Editing a minibinder against a Photorhabdus protein

A tryptophan sits amid the binding site, with other aromatic and aliphatic side chains nearby and charged residues around them. The target is a protein, or possibly one domain of a protein, from Photorhabdus luminescens subsp. laumondii TTO1 (genome segment 2/17). All structures and outcomes here are computed, not measured, with each effect judged by comparing predicted interfaces.

Target sequence: MKHESIQLAREEVNAIIKLILYIKFECEDPGTLIYSSSPLINSALEKMLNMYGYKDDWDKVFSKFLEADKNFVIKRVEYLEKHENSPLDEGIKQQILSNHAYPYKW

Starting binder, 75 residues: DIEERVHILIRKFFMLGDNPNESEEIKKKYKELKEELKELIEEIEKDEDMDGELKTAYIGILKQMVDQLEDLENR

The binder meets the target mainly through its first and third helices. Each variant is made from, and compared with, the best design so far, called the parent sequence. Residues belong to the binder unless marked as the target's.

What does E3Q/F13T/L54D do across the two helices?

Result: It ranks far worse. In the parent sequence, E3 rests against target K64, F13 lies on target Y52, and L54 grazes target K60, V61 and K64. The variant cannot be placed reliably. Losing an aromatic ring may hurt, but no edit is isolated.

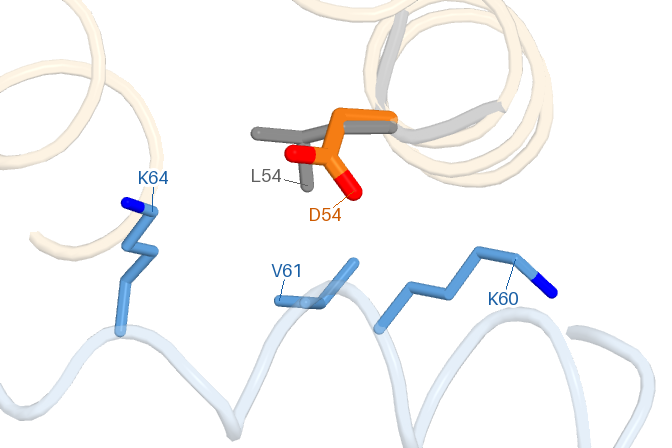
L54D overlaid on the parent pose near target K60, V61 and K64, with the old side chain gray, the new one orange and target residues blue. Each close-up shows one of several predicted models, with close polar atoms joined by dashes; a bond that most other predictions lack is treated as absent in the text.

How does Q64M, in the third helix, fare?

Result: The ranking hardly moves, and the parent sequence stays. Glutamine touches target Y52, while the greasier methionine also reaches target Y54 and W58. Elsewhere, D18 and E53 lose contacts, including the D18 salt bridge to target K18, which may offset the gain.

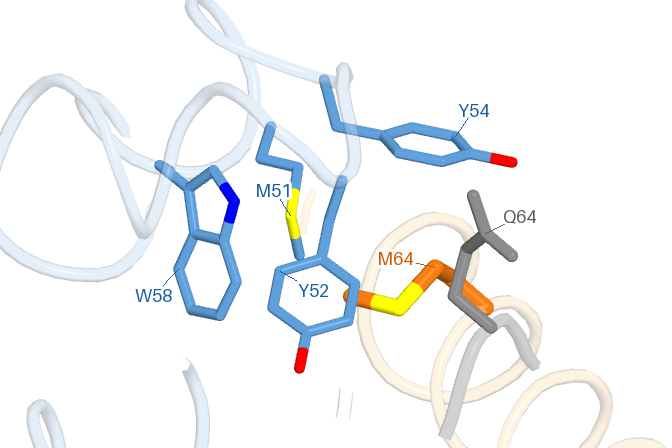
Q64M beside target Y52, Y54 and W58.

What follows from F14M/D18N, in the first helix and the loop after it?

Result: This is a far poorer predicted binder, with no dependable pose. F14 had nestled against target I17, L49 and Y52, and D18 had paired with target K18. A ring and a charge go together, so either could be responsible.

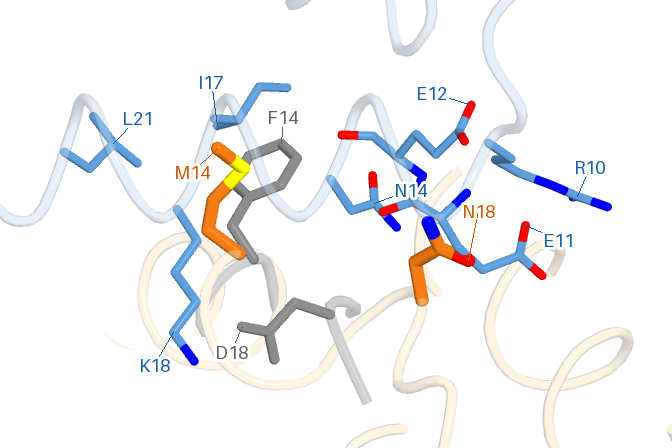
F14M/D18N overlaid on the parent pose near target N14, I17, K18 and L21.

What about F14K alone?

Result: It is predicted to impair binding. The binder's placement becomes uncertain, probably because a charged lysine is a poor match for the hydrophobic patch of target I17, L49 and Y52 that phenylalanine covered.

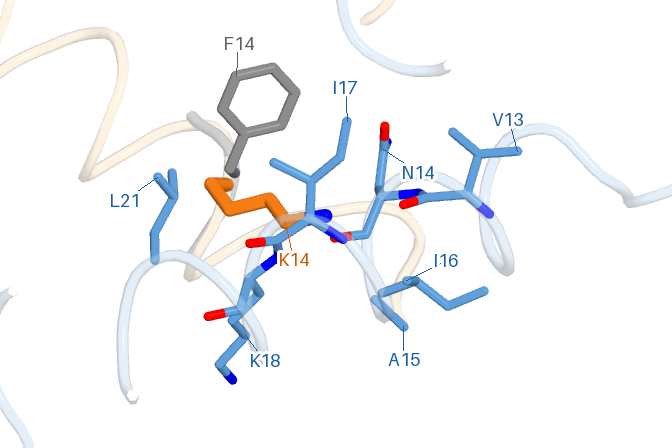
F14K overlaid on the parent pose near target I17, K18 and L21.

Where does E3Y/L54F/Y58R rank?

Result: It ranks far worse, and no trustworthy pose emerges. The edits remove an acid beside target K64, enlarge a peripheral leucine, and put arginine where tyrosine met target V61. A more positive surface may suit the nearby target lysines poorly, though bulk could also matter.

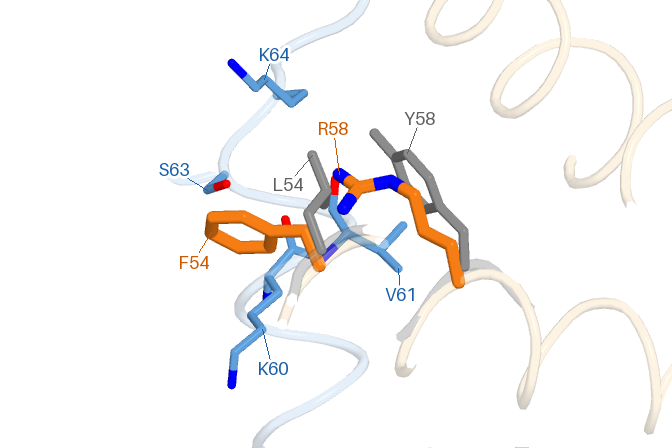
L54F/Y58R overlaid on the parent pose near target K60, V61 and K64.

What happens with M15Q, in the first helix?

Result: Predicted binding is essentially unchanged, so the edit is not kept. Glutamine leans on target K18 as methionine did. D18 loses its salt bridge to that lysine, suggesting this charge pair is dispensable.

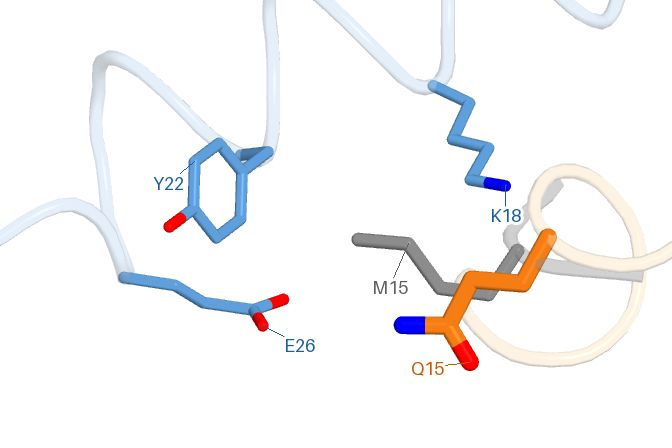
M15Q beside target K18, Y22 and E26.

How does the third helix take E53I/A57W/I61D?

Result: The variant ranks worse and adopts a different pose. Positions 53 and 57, formerly against target K60, lose steady contact. I61 had lain on target G53, D57 and W58, whereas the aspartate pairs with target K60. That salt bridge apparently cannot replace the lost packing.

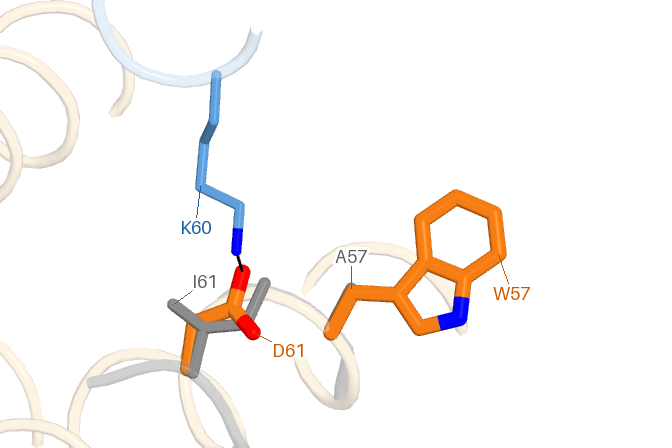
A57W/I61D near target K60, with the old binder overlaid on the new pose.

What is the effect of F14Y/L54Q/Y58V?

Result: It gives a poorer predicted binder that cannot be docked with confidence. Tyrosine would bring a hydroxyl to the patch around target I17 and L49, while the other edits reduce hydrophobic surface near target V61. Their effects cannot be separated.

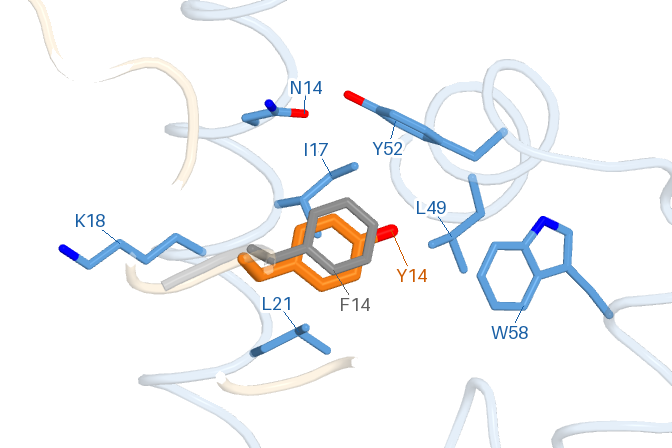
F14Y overlaid on the parent pose near target I17, L21, L49, Y52 and W58.

What does H7Q/M15E/G17V do along the first helix?

Result: It ranks about level, leaving the parent sequence in place. H7 hydrogen-bonds to the backbone of target V61 and K64. Glutamine keeps the former bond and still touches target F62 and Y104. V17 gains contact with target N14, but E15 approaches the like-charged target E26 and D71 loses its salt bridge to target R10, so gains and losses may cancel.

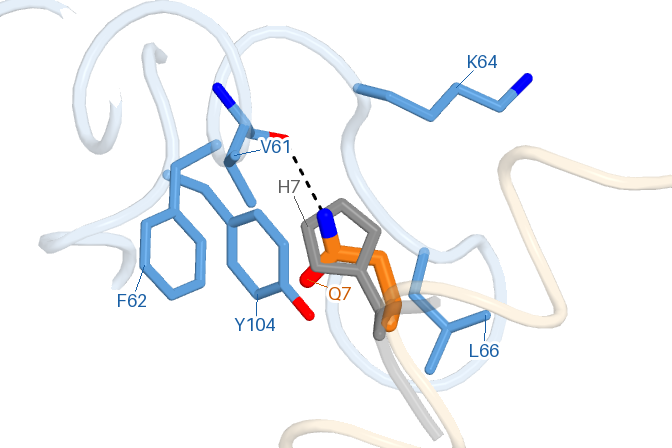
H7Q among target V61, F62, K64, L66 and Y104.

And what of H7Q/I61V?

Result: Predicted binding again stays about the same, and neither edit is kept. Q7 behaves as before. The shorter V61 lets go of target G53 and D57 but holds target W58, perhaps the contact that matters most at this position.

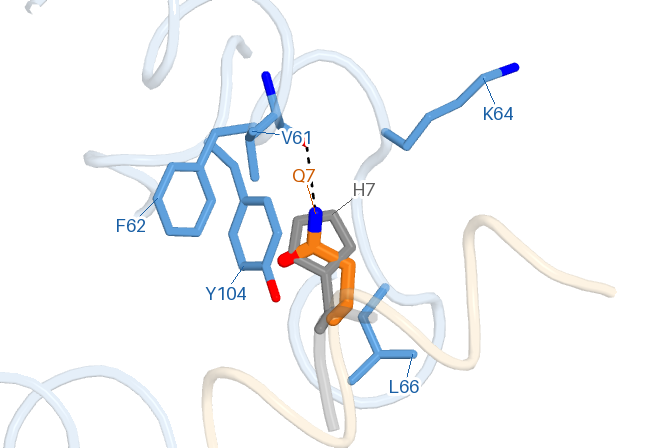
H7Q in this variant, with target V61, F62, K64, L66 and Y104.

How does E3D/F14K compare?

Result: It is predicted to impair binding greatly, and its pose is unresolved. Lysine again replaces the ring facing target I17, L49 and Y52, and the acid beside target K64 shortens. The contacts do not explain why the drop exceeds that of F14K alone.

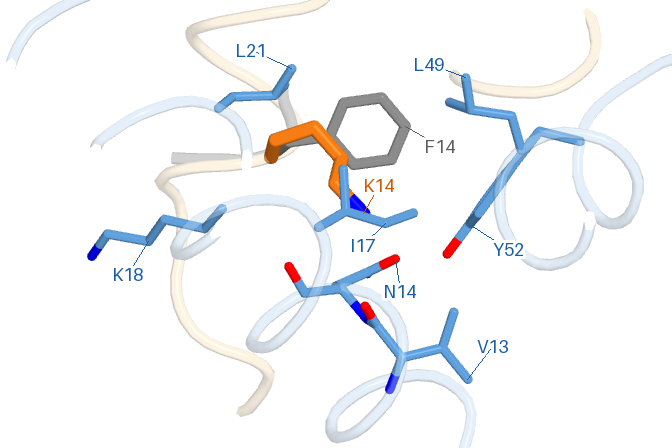
F14K overlaid on the parent pose near target I17, L49 and Y52.

What comes of E53K/A57T, in the third helix?

Result: This variant ranks far worse, with no reliable placement. Both original residues touch target K60, and A57 also meets target D57. The new lysine may be repelled by target K60, and branched threonine may crowd a spot that fits alanine.

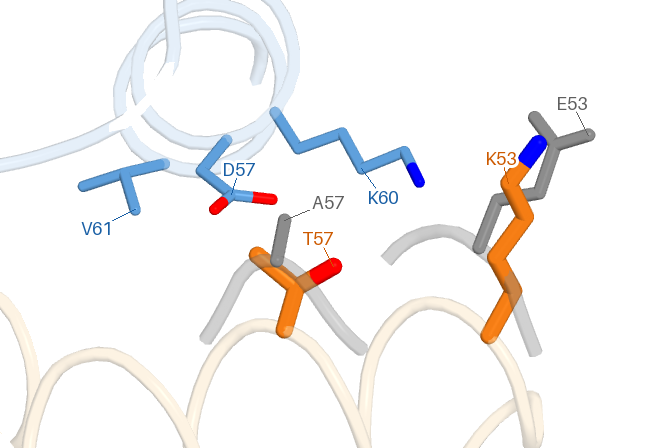
E53K/A57T near target D57, K60 and V61.

Where does N19V/Q68N land?

Result: It ranks better and becomes the parent sequence. Loop position 19 has no steady contact with the target before or after, and shortening residue 68 in the third helix loosens its contact with target R10 and Y52. The contacts do not account for the gain.

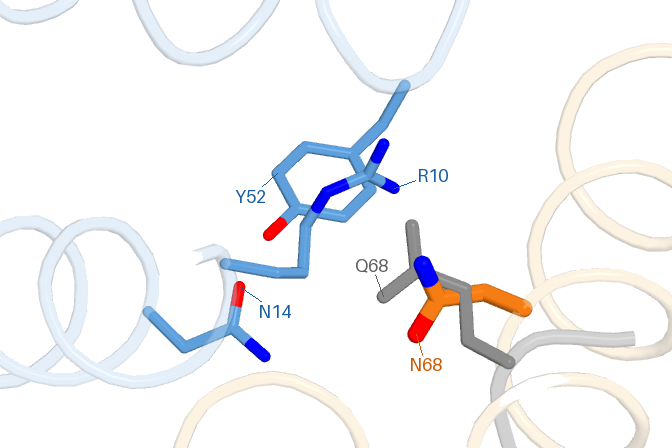
Q68N near target R10, N14 and Y52.

What does E3D/G17A/Q64M do to this parent sequence?

Result: It is predicted to improve binding, and all three edits carry forward. Glycine only brushed target N14, whereas A17 sits against it and hydrogen-bonds to it through the binder backbone. Alanine may also steady the helix end. D3 still touches target K64 but loses the salt bridge E3 made in the parent sequence, and M64 stays on target Y52. No single edit can be credited.

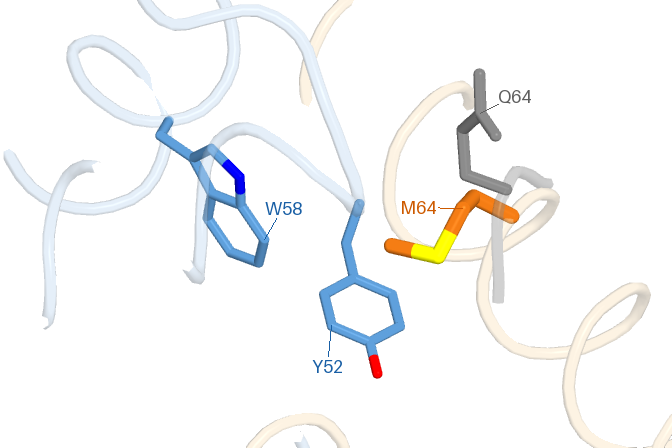
Q64M beside target Y52 and W58.

How does A57K fare on its own?

Result: It makes a far poorer predicted binder, without a credible pose. Alanine fitted against target D57 and K60. Lysine could in principle pair with that aspartate, but limited room or repulsion from target K60 probably prevails.

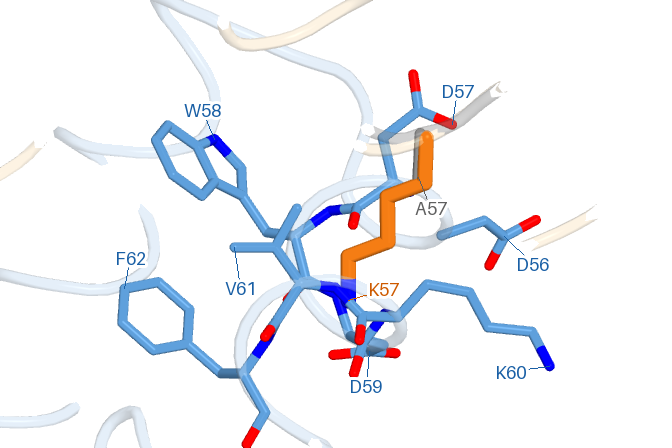
A57K overlaid on the parent pose near target D57, W58, K60 and V61.

What happens with I10V/L72G/R75M?

Result: The variant ranks worse. V10 still reaches target W58, as isoleucine did. At the binder's far end, target E11 loses both its packing with L72 and its salt bridge with R75. Those losses, or glycine fraying the helix, may explain the decline.

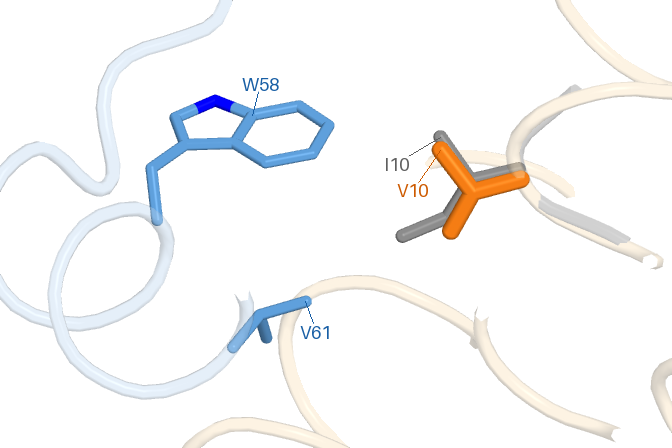
I10V beside target W58 and V61.

What is the effect of A17F/D51Q?

Result: The pair is predicted to impair binding. Phenylalanine still touches target N14 but lacks the backbone hydrogen bond alanine made, and D18 slips off the same residue. Loop position 51 gives up its charge and a faint contact with target K60. Either edit could be the cause.

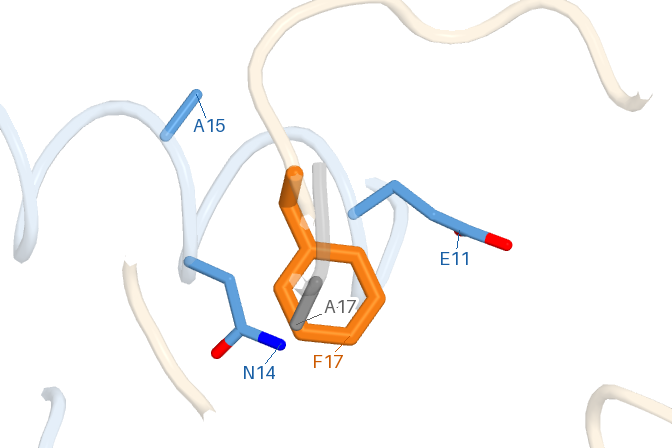
A17F near target E11, N14 and A15.

How does E4R/H7M/A57D compare?

Result: It ranks far worse. R4 keeps the contact with target L66. M7 lies against target F62, L66 and Y104 but cannot supply histidine's hydrogen bonds to the target backbone, and R11 comes away from target L21 and F25. The new aspartate touches target K60 but no longer target D57, perhaps through charge repulsion.

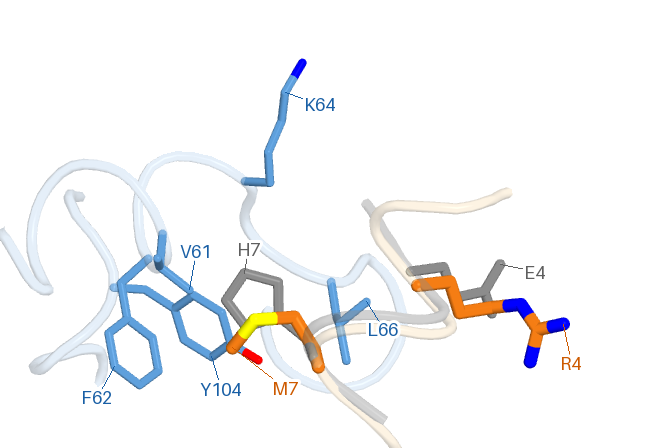
E4R/H7M near target V61, F62, K64, L66 and Y104.

What does G60N do in the third helix?

Result: It yields a better predicted binder and is kept. Glycine had no steady contact, while asparagine reaches target Y54 and D57 and hydrogen-bonds to the latter. I61 also gains contact with target Y54. A polar side chain seems to put unused space to work.

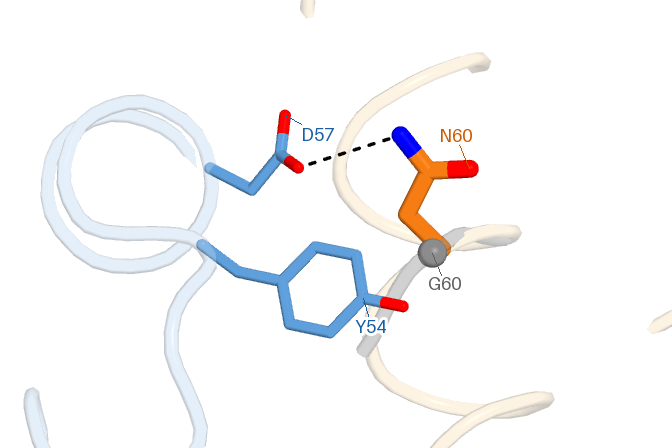
G60N beside target Y54 and D57.

The best design overall carries E3D/G17A/N19V/G60N/Q64M/Q68N. It ranks far better than the start, and its interface is predicted with confidence.

Final sequence: DIDERVHILIRKFFMLADVPNESEEIKKKYKELKEELKELIEEIEKDEDMDGELKTAYINILKMMVDNLEDLENR

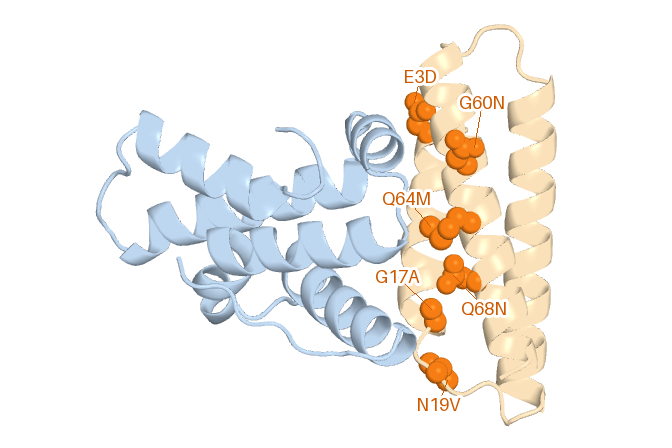
The final complex, with the target pale blue, the binder pale orange and side chains that differ from the start as orange spheres.

Against this target, the predictions favor a hydrophobic center: phenylalanine at binder position 14 against target I17, L21 and L49, F13 on target Y52, and nonpolar side chains at 10, 61, 64 and 65 around target W58. Around that center they favor a hydrogen-bond donor at 7 (histidine or glutamine), alanine at 17 and 57, and asparagine at 60. Position 15 is more forgiving. The best model also matches the surrounding charges, pairing R11 with target E26 and D69, D51 and E53 with target K60, and D71 with target R10.

The clearest thing to avoid is lysine at 14 or 57. Variants with several edits also argue, less directly, against other replacements for F14, anything larger than alanine at 57, losing the donor at 7 or the acid at 53, and stripping away the contacts with target E11.